The target was a bacterial cupin domain-containing protein. Its binding site comprised several strands, their adjoining loops and the C-terminal tail, and the binder was a nanobody. All structures and binding outcomes described here were predicted rather than measured.

Target sequence: MSFENKYEVTSFNADINEFKVQAIFNDSYSKEIQILMPKGSMMQEHSAPAPIIVQVLKGEIDFIIDNKANNLKEFDCIRVKANIAHSLIAKDNSIIRLSLFKNDTFSRVCSVKIKQ

Starting nanobody: QVKLEESGGGLVQAGGSLRLSCAASERLSKRSAVAWFRQAPGAEREFVAVILWKAGIAYYADSVKGRFTISRDNAKVTVYLQMNNLKREDTAVYFCAVGSGVPHIYNAKSYDYWGQGTQVTVSS

Predicted starting complex, target first:
Amino acid sequence: MSFENKYEVTSFNADINEFKVQAIFNDSYSKEIQILMPKGSMMQEHSAPAPIIVQVLKGEIDFIIDNKANNLKEFDCIRVKANIAHSLIAKDNSIIRLSLFKNDTFSRVCSVKIKQ
Amino acid sequence: QVKLEESGGGLVQAGGSLRLSCAASERLSKRSAVAWFRQAPGAEREFVAVILWKAGIAYYADSVKGRFTISRDNAKVTVYLQMNNLKREDTAVYFCAVGSGVPHIYNAKSYDYWGQGTQVTVSS
């Protein structure tokens, strides 16, 4: 039990200076991740062990599944089943909200940015 | 170690076309990106185009969109840059580069292996 207050107020807004993955909420109640993607940055092909939801809060990305680019602009959202391989490319400076479910972890997301 | 051999450069009149080729010495991984960069005399190296090896999806610098097309041939492990409607500002040495797990597709520092370059000269 990690979330003790009745509520928390926060923001997914940030300056986009470098590629960065930050947990905004990371406890037994929820896992909500902010990803800052400068224009041209890429998250290499990977999969999550549980479903995810990805929303573009600012900017524009290509979300690539099965060798097809799904172009997502500000406010656009994609929901992806567990174990589906995907990659991301920022076409503009972007702020991404990533929702994790079940036993998925913040540390798994951090490992995606490491070059193979 | 991947070795890259560029070819197809030369002298061409403005408005003309050239096709550059970049042959890789060995198969590329599914995480590979292959890019063209160019460098004019006295200028910094600049991004031109990239193709994601597995997906075949391409991205372009604004200055070449609609005029240049990057493509690949998996069997020949070769990347092509078709350059149409060439302008004098396209004059440069063109370099082929490949990286695996490229963190920034537009950044030259993200690419591990580079060709020797091929000169493209556009005359008026």

Residues are numbered sequentially along each chain, not by an antibody scheme. Each trial mutated the best nanobody so far, termed the parent.

Trial 1 combined Leu52Tyr in CDR2 with Ile105Arg in CDR3. Leu52 had rested against target Met42 and Ile89, while Ile105 touched Ile89 and formed a backbone hydrogen bond with target Gly40. Due to these mutations, the predicted interaction was severely undermined. No reliable complex emerged, possibly because larger, more polar side chains fitted this hydrophobic patch poorly.

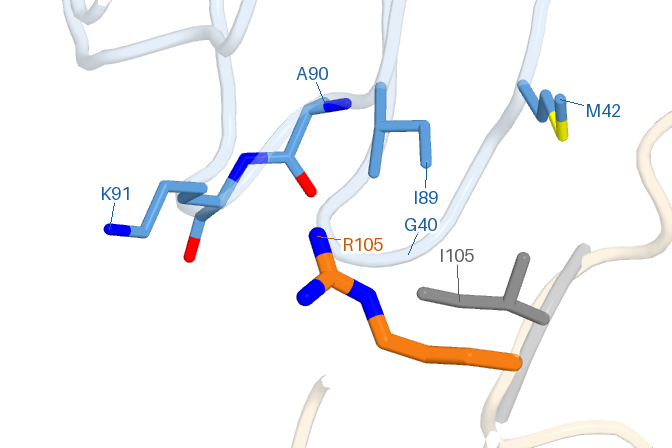
Ile105Arg overlaid on the parent's pose, with the old side chain gray, the new one orange, and target residues including Gly40, Met42 and Ile89 blue. In every panel, a dashed line is a polar contact in that particular model; the text follows the consensus of the predictions, so the two can differ.

Trial 2 paired Arg31Tyr in CDR1 with Tyr106Phe in CDR3. Arg31 had grazed target Gln44 and Glu45, and Tyr106 lay against target Lys39 and Gly40. Modelled binding showed a loss relative to the parent. Phe106 kept those contacts, but Tyr31 made no lasting ones, and CDR2 lost touch with target Met42 and Lys68. Either mutation could have been responsible.

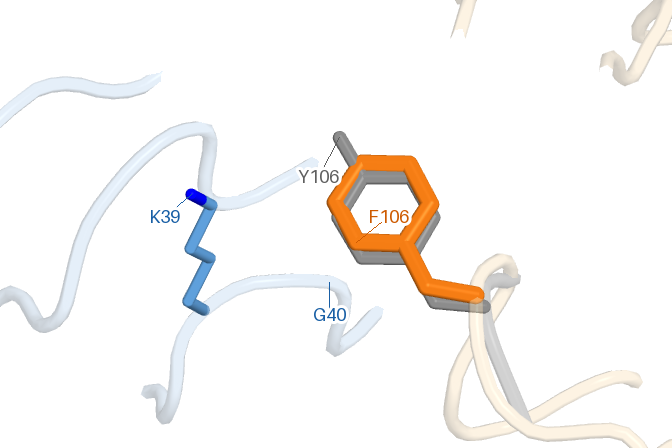
Tyr106Phe beside target Lys39 and Gly40.

Trial 3 introduced His104Asn and Ser110Asp in CDR3. His104 had contacted target Gly40 and Ser41, while Ser110 brushed target Lys115. Predicted binding after these mutations was improved, and the variant became the parent. Asn104 retained the histidine's contacts and added a hydrogen bond to the backbone of target Lys39. Since Asp110 had no stable partner, the compact amide was the likelier contributor, although it was not tested alone.

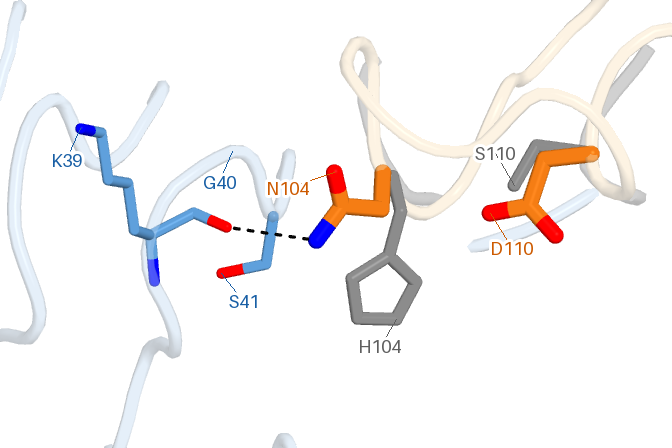
His104Asn and Ser110Asp with target Lys39, Gly40 and Ser41.

Trial 4 made Lys30Arg in CDR1 and Tyr59Phe in CDR2. Lys30 had no persistent contact, whereas Tyr59 hydrogen-bonded to target Asp62 and leaned on target Ile89 and Lys91. With these mutations, computed binding came out weaker than for the parent. Arg30 only skimmed target Glu45, and Phe59 retained just the Ile89 contact, suggesting that the hydroxyl had anchored the ring.

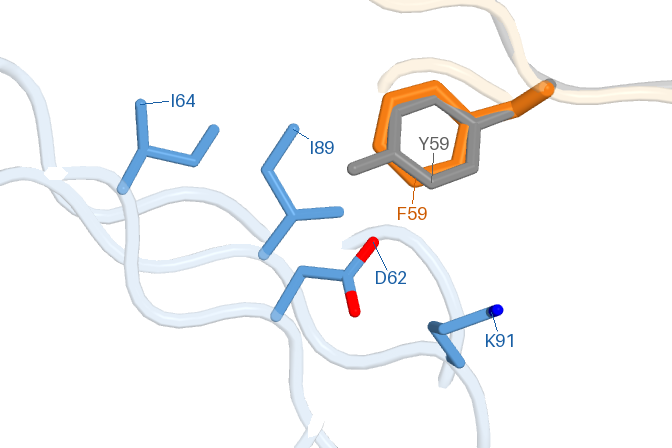
Tyr59Phe among target Asp62, Ile64, Ile89 and Lys91.

Trial 5 combined Leu52Ser and Ala55Leu in CDR2 with Asp112Thr in CDR3. Leu52 had met target Met42 and Ile89, Ala55 touched target Asn67, and Asp112 grazed target Lys115. Due to these mutations, the modelled interaction was greatly weakened, with no dependable binding position. Lost hydrophobic packing at 52 or crowding at 55 may have contributed.

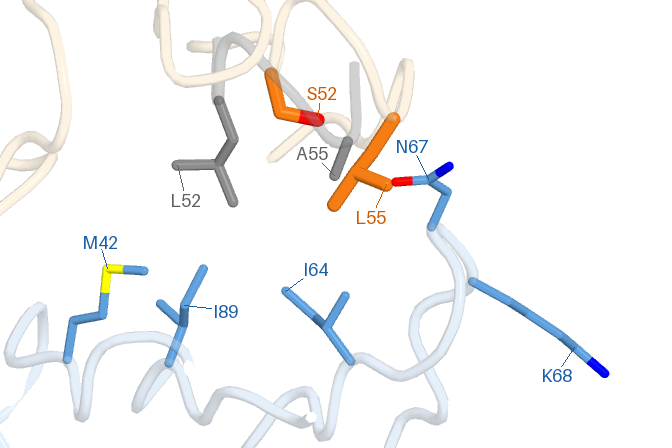
Ala55Leu and Leu52Ser near target Met42, Asn67 and Ile89.

Trial 6 tested Lys54Asn and Ile57Gln in CDR2 with Val102Asn in CDR3. Lys54 had formed a salt bridge with target Glu45, Ile57 nestled against target Ile64, Lys68 and Ala69, and the Val102 backbone hydrogen-bonded to target Gln44. The predicted result was a large loss relative to the parent. The nanobody could not be placed reliably, perhaps because neutral amides replaced both a charge and nonpolar surface.

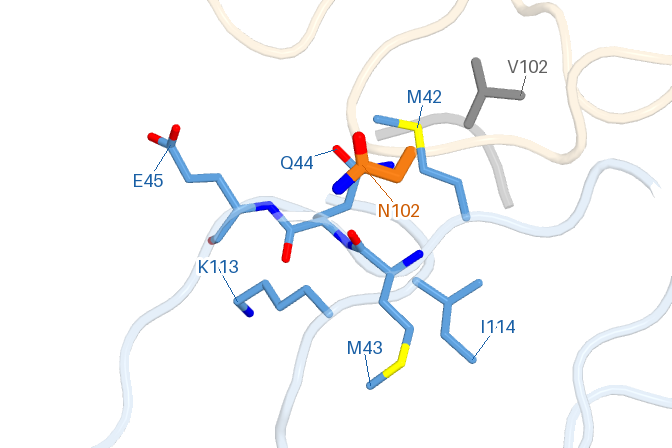
Val102Asn overlaid on the parent's pose near target Met42, Gln44 and Ile114.

Trial 7 made Gly101Pro, Ile105Thr and Asp112Glu in CDR3. Gly101 had lightly touched target Gln44 and the tail, Ile105 contacted target Gly40 and Ile89, and Asp112 brushed target Lys115. Predicted binding afterwards was sharply reduced, and no arrangement was convincing. Proline may have constrained the loop, while threonine offered less hydrophobic surface.

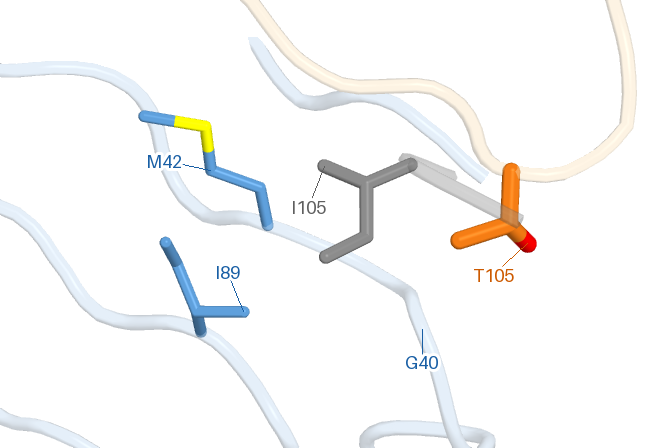
Ile105Thr beside target Gly40, Met42 and Ile89.

Trial 8 paired Ser100Glu with Asn107Ser in CDR3. Ser100 had just reached target Gln116, and Asn107 had no regular partner. With these mutations, modelled binding came out about equal to that of the parent, which was retained. Glu100 merely grazed target Lys115 and Ser107 remained unengaged, consistent with peripheral side chains.

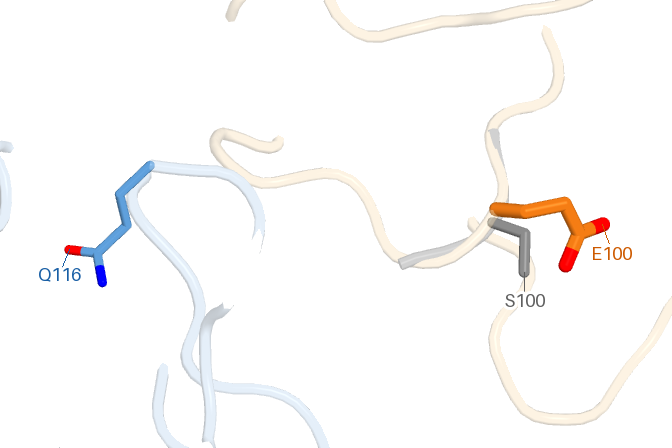
Ser100Glu beside target Gln116.

Trial 9 introduced Gly101Asn and Asp112Asn. Both original residues had skimmed the target's tail, and Gly101 also target Gln44. The predicted interaction was essentially undisturbed, and the parent was kept. Asn101 settled against Gln44 while Asn112 lost its faint contact, so small effects may have cancelled.

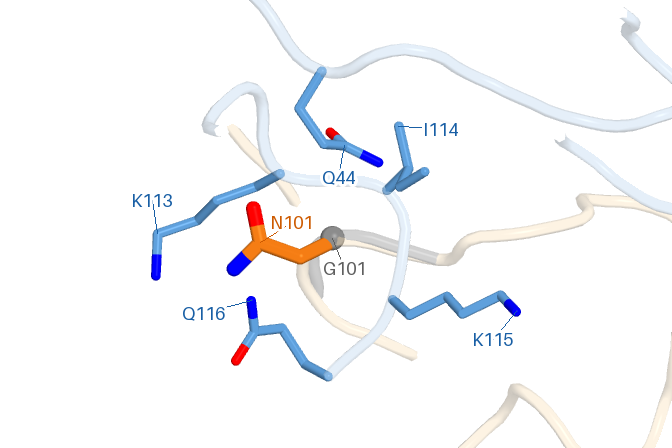
Gly101Asn with target Gln44 and Lys113 through Gln116.

Trial 10 combined Arg31Asp, Ile57Ala and Asn104Ser. In the parent, Arg31 and Asn104 hydrogen-bonded to the target backbone at Glu45 and Lys39, respectively, and Ile57 covered target Ile64, Lys68 and Ala69. Computed binding showed a large loss, without a credible complex. Charge reversal and shortened side chains plausibly removed several supports together.

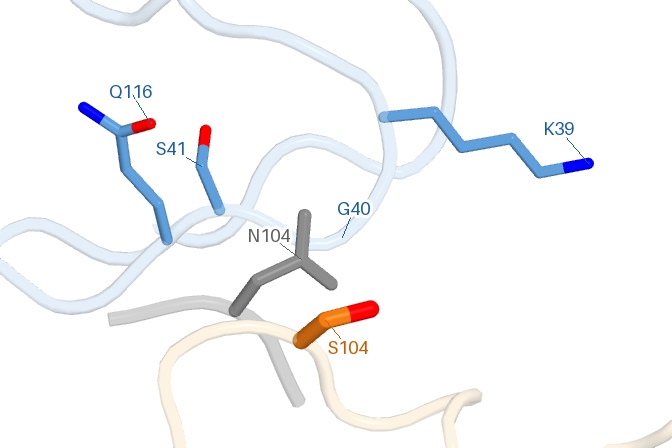
Asn104Ser near target Lys39, Gly40 and Ser41.

Trial 11 tested Ile57Met and Ile105His. Ile57 had occupied the patch around target Ile64, and Ile105 lay against target Gly40 and Ile89. Predicted binding after these mutations was greatly reduced. No trustworthy placement remained, suggesting that at least one site preferred a branched aliphatic side chain to flexible methionine or polar histidine.

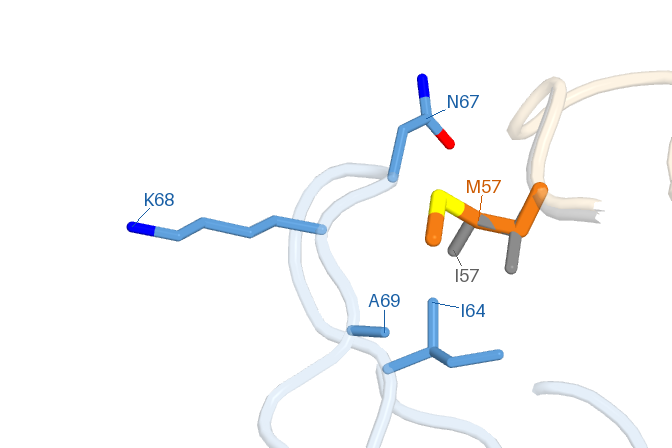
Ile57Met overlaid on the parent's pose beside target Ile64, Asn67, Lys68 and Ala69.

Trial 12 made Gly101Leu and Tyr106Leu. Gly101 had only grazed target Gln44 and the tail, while Tyr106 rested on target Lys39 and Gly40. With these mutations, modelled binding came out stronger, and both were carried forward. Leu101 packed against target Gln44 and Lys115, and Leu106 preserved the tyrosine's contacts. Filling the space beside glycine was a plausible explanation, though the two effects were not separated.

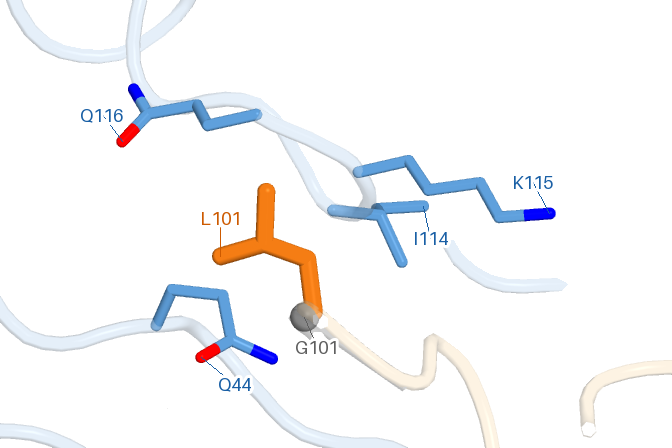
Gly101Leu with target Gln44, Ile114, Lys115 and Gln116.

Trial 13 paired Leu52Val with Asn104Leu. Leu52 had touched target Ile89, and Asn104 hydrogen-bonded to the target Lys39 backbone. Due to these mutations, the predicted interaction was badly undermined, leaving no well-defined complex. Valine may have been too short, and a leucine side chain cannot supply that hydrogen bond.

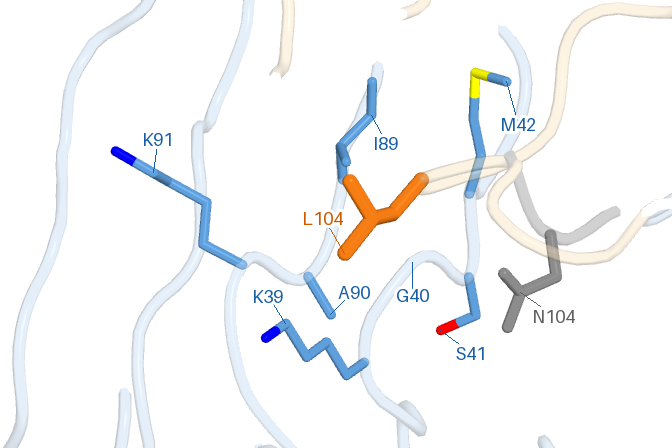
Asn104Leu overlaid on the parent's pose near target Lys39, Gly40 and Ser41.

Trial 14 combined Ser32Asp and Ala33Asn in CDR1 with Pro103Asn in CDR3. Neither CDR1 residue had a steady partner, while Pro103 paired its backbone with target Met42 and touched target Ile114 and Lys115. The computed result was a gain in binding, making this variant the parent. Asn103 kept the Met42 pairing and added a hydrogen bond to the Lys115 backbone, Asn33 brushed Met42, and Asp32 stayed unengaged. Elsewhere, the nanobody's framework Asp62 formed a salt bridge with target Lys39 and its Asp110 reached target Lys115, although Arg31 lost its hydrogen bond. The new contacts probably outweighed that loss, but no mutation could be credited individually.

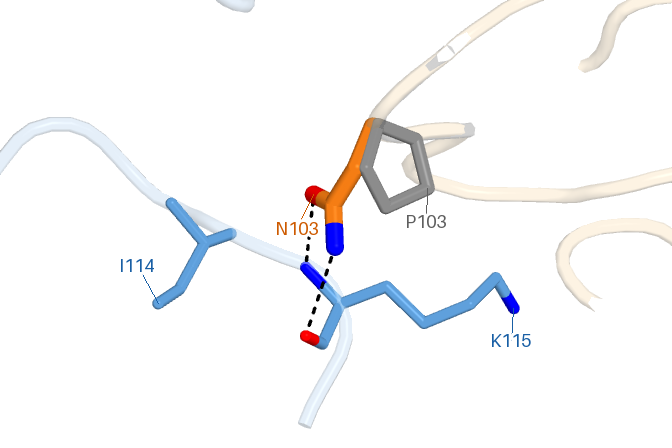
Pro103Asn beside target Ile114 and Lys115.

Trial 15 revisited Ile57Ala and Asn104Ser, leaving Arg31 intact. Ile57 had still covered target Ile64, Lys68 and Ala69, and Asn104 engaged target Lys39 through Ser41. Predicted binding afterwards was steeply reduced. Both shorter residues made only glancing contacts, and the salt bridge from nanobody Lys54 to target Glu45 disappeared, although nanobody Lys30 formed one instead. Packing by Leu52 and Leu101 also diminished, suggesting a wider shift in fit.

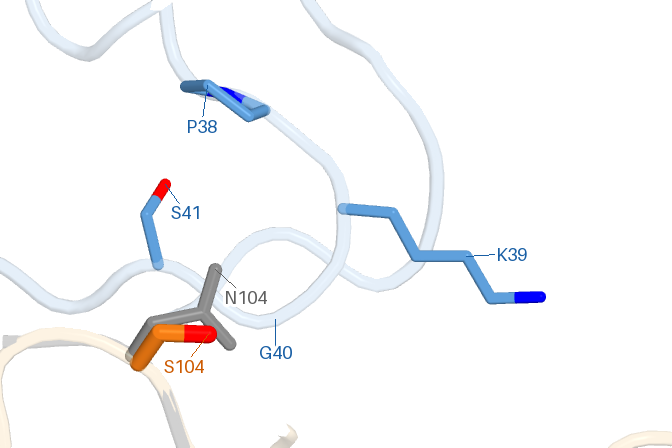
Asn104Ser with target Pro38 through Ser41.

Trial 16 introduced Leu101Arg, Ile105Pro and Asp110Leu. Leu101 and Asp110 had both contacted target Lys115, and Ile105 paired its backbone with target Gly40. With these mutations, modelled binding came out far weaker than for the parent, with no reliable placement. Proline lacks a backbone amide hydrogen and may have broken the pairing, while a more positive loop may have repelled Lys115.

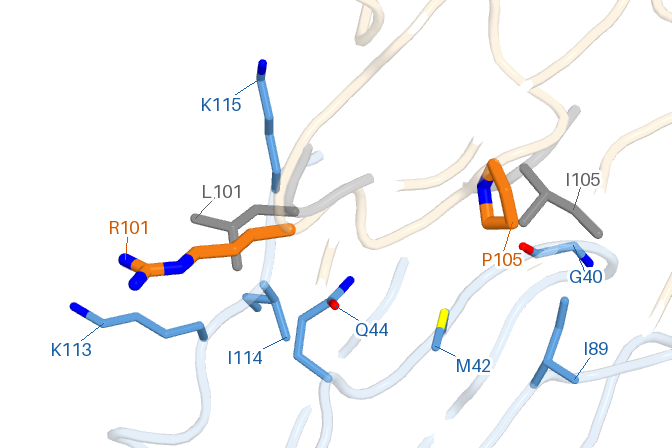
Leu101Arg and Ile105Pro near target Gly40, Gln44, Ile89 and Lys115.

The best design came from trial 14 and was predicted to bind far better than the starting nanobody, through a confidently modelled interface. It carried Ser32Asp, Ala33Asn, Gly101Leu, Pro103Asn, His104Asn, Tyr106Leu and Ser110Asp.

Final nanobody: QVKLEESGGGLVQAGGSLRLSCAASERLSKRDNVAWFRQAPGAEREFVAVILWKAGIAYYADSVKGRFTISRDNAKVTVYLQMNNLKREDTAVYFCAVGSLVNNILNAKDYDYWGQGTQVTVSS

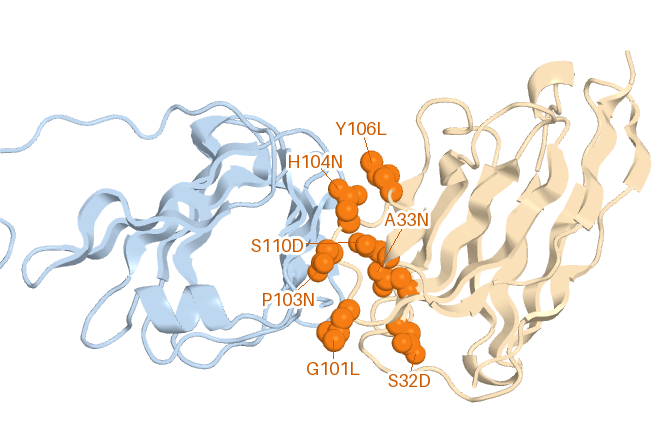
The final complex, with the target pale blue, the nanobody pale orange and the mutated side chains as orange spheres.

Overall, the predictions favored a CDR3 whose backbone hydrogen-bonded to target Gln44, Met42 and Gly40 through positions 102, 103 and 105. The preferred side chains were asparagines at 103 and 104 to engage the target backbone, leucines at 101 and 106 for packing, and isoleucine at 105. In CDR2, they favored hydrophobic Leu52 and Ile57, positive Lys54 opposite target Glu45, and the Tyr59 hydroxyl opposite target Asp62. Nanobody aspartates at 62, 110 and 112 complemented target Lys39 and Lys115. The predictions argued against replacing Leu52, Ile57 or Ile105, or exchanging Asn104 for serine or leucine: every such variant fared far worse, although each carried more than one mutation.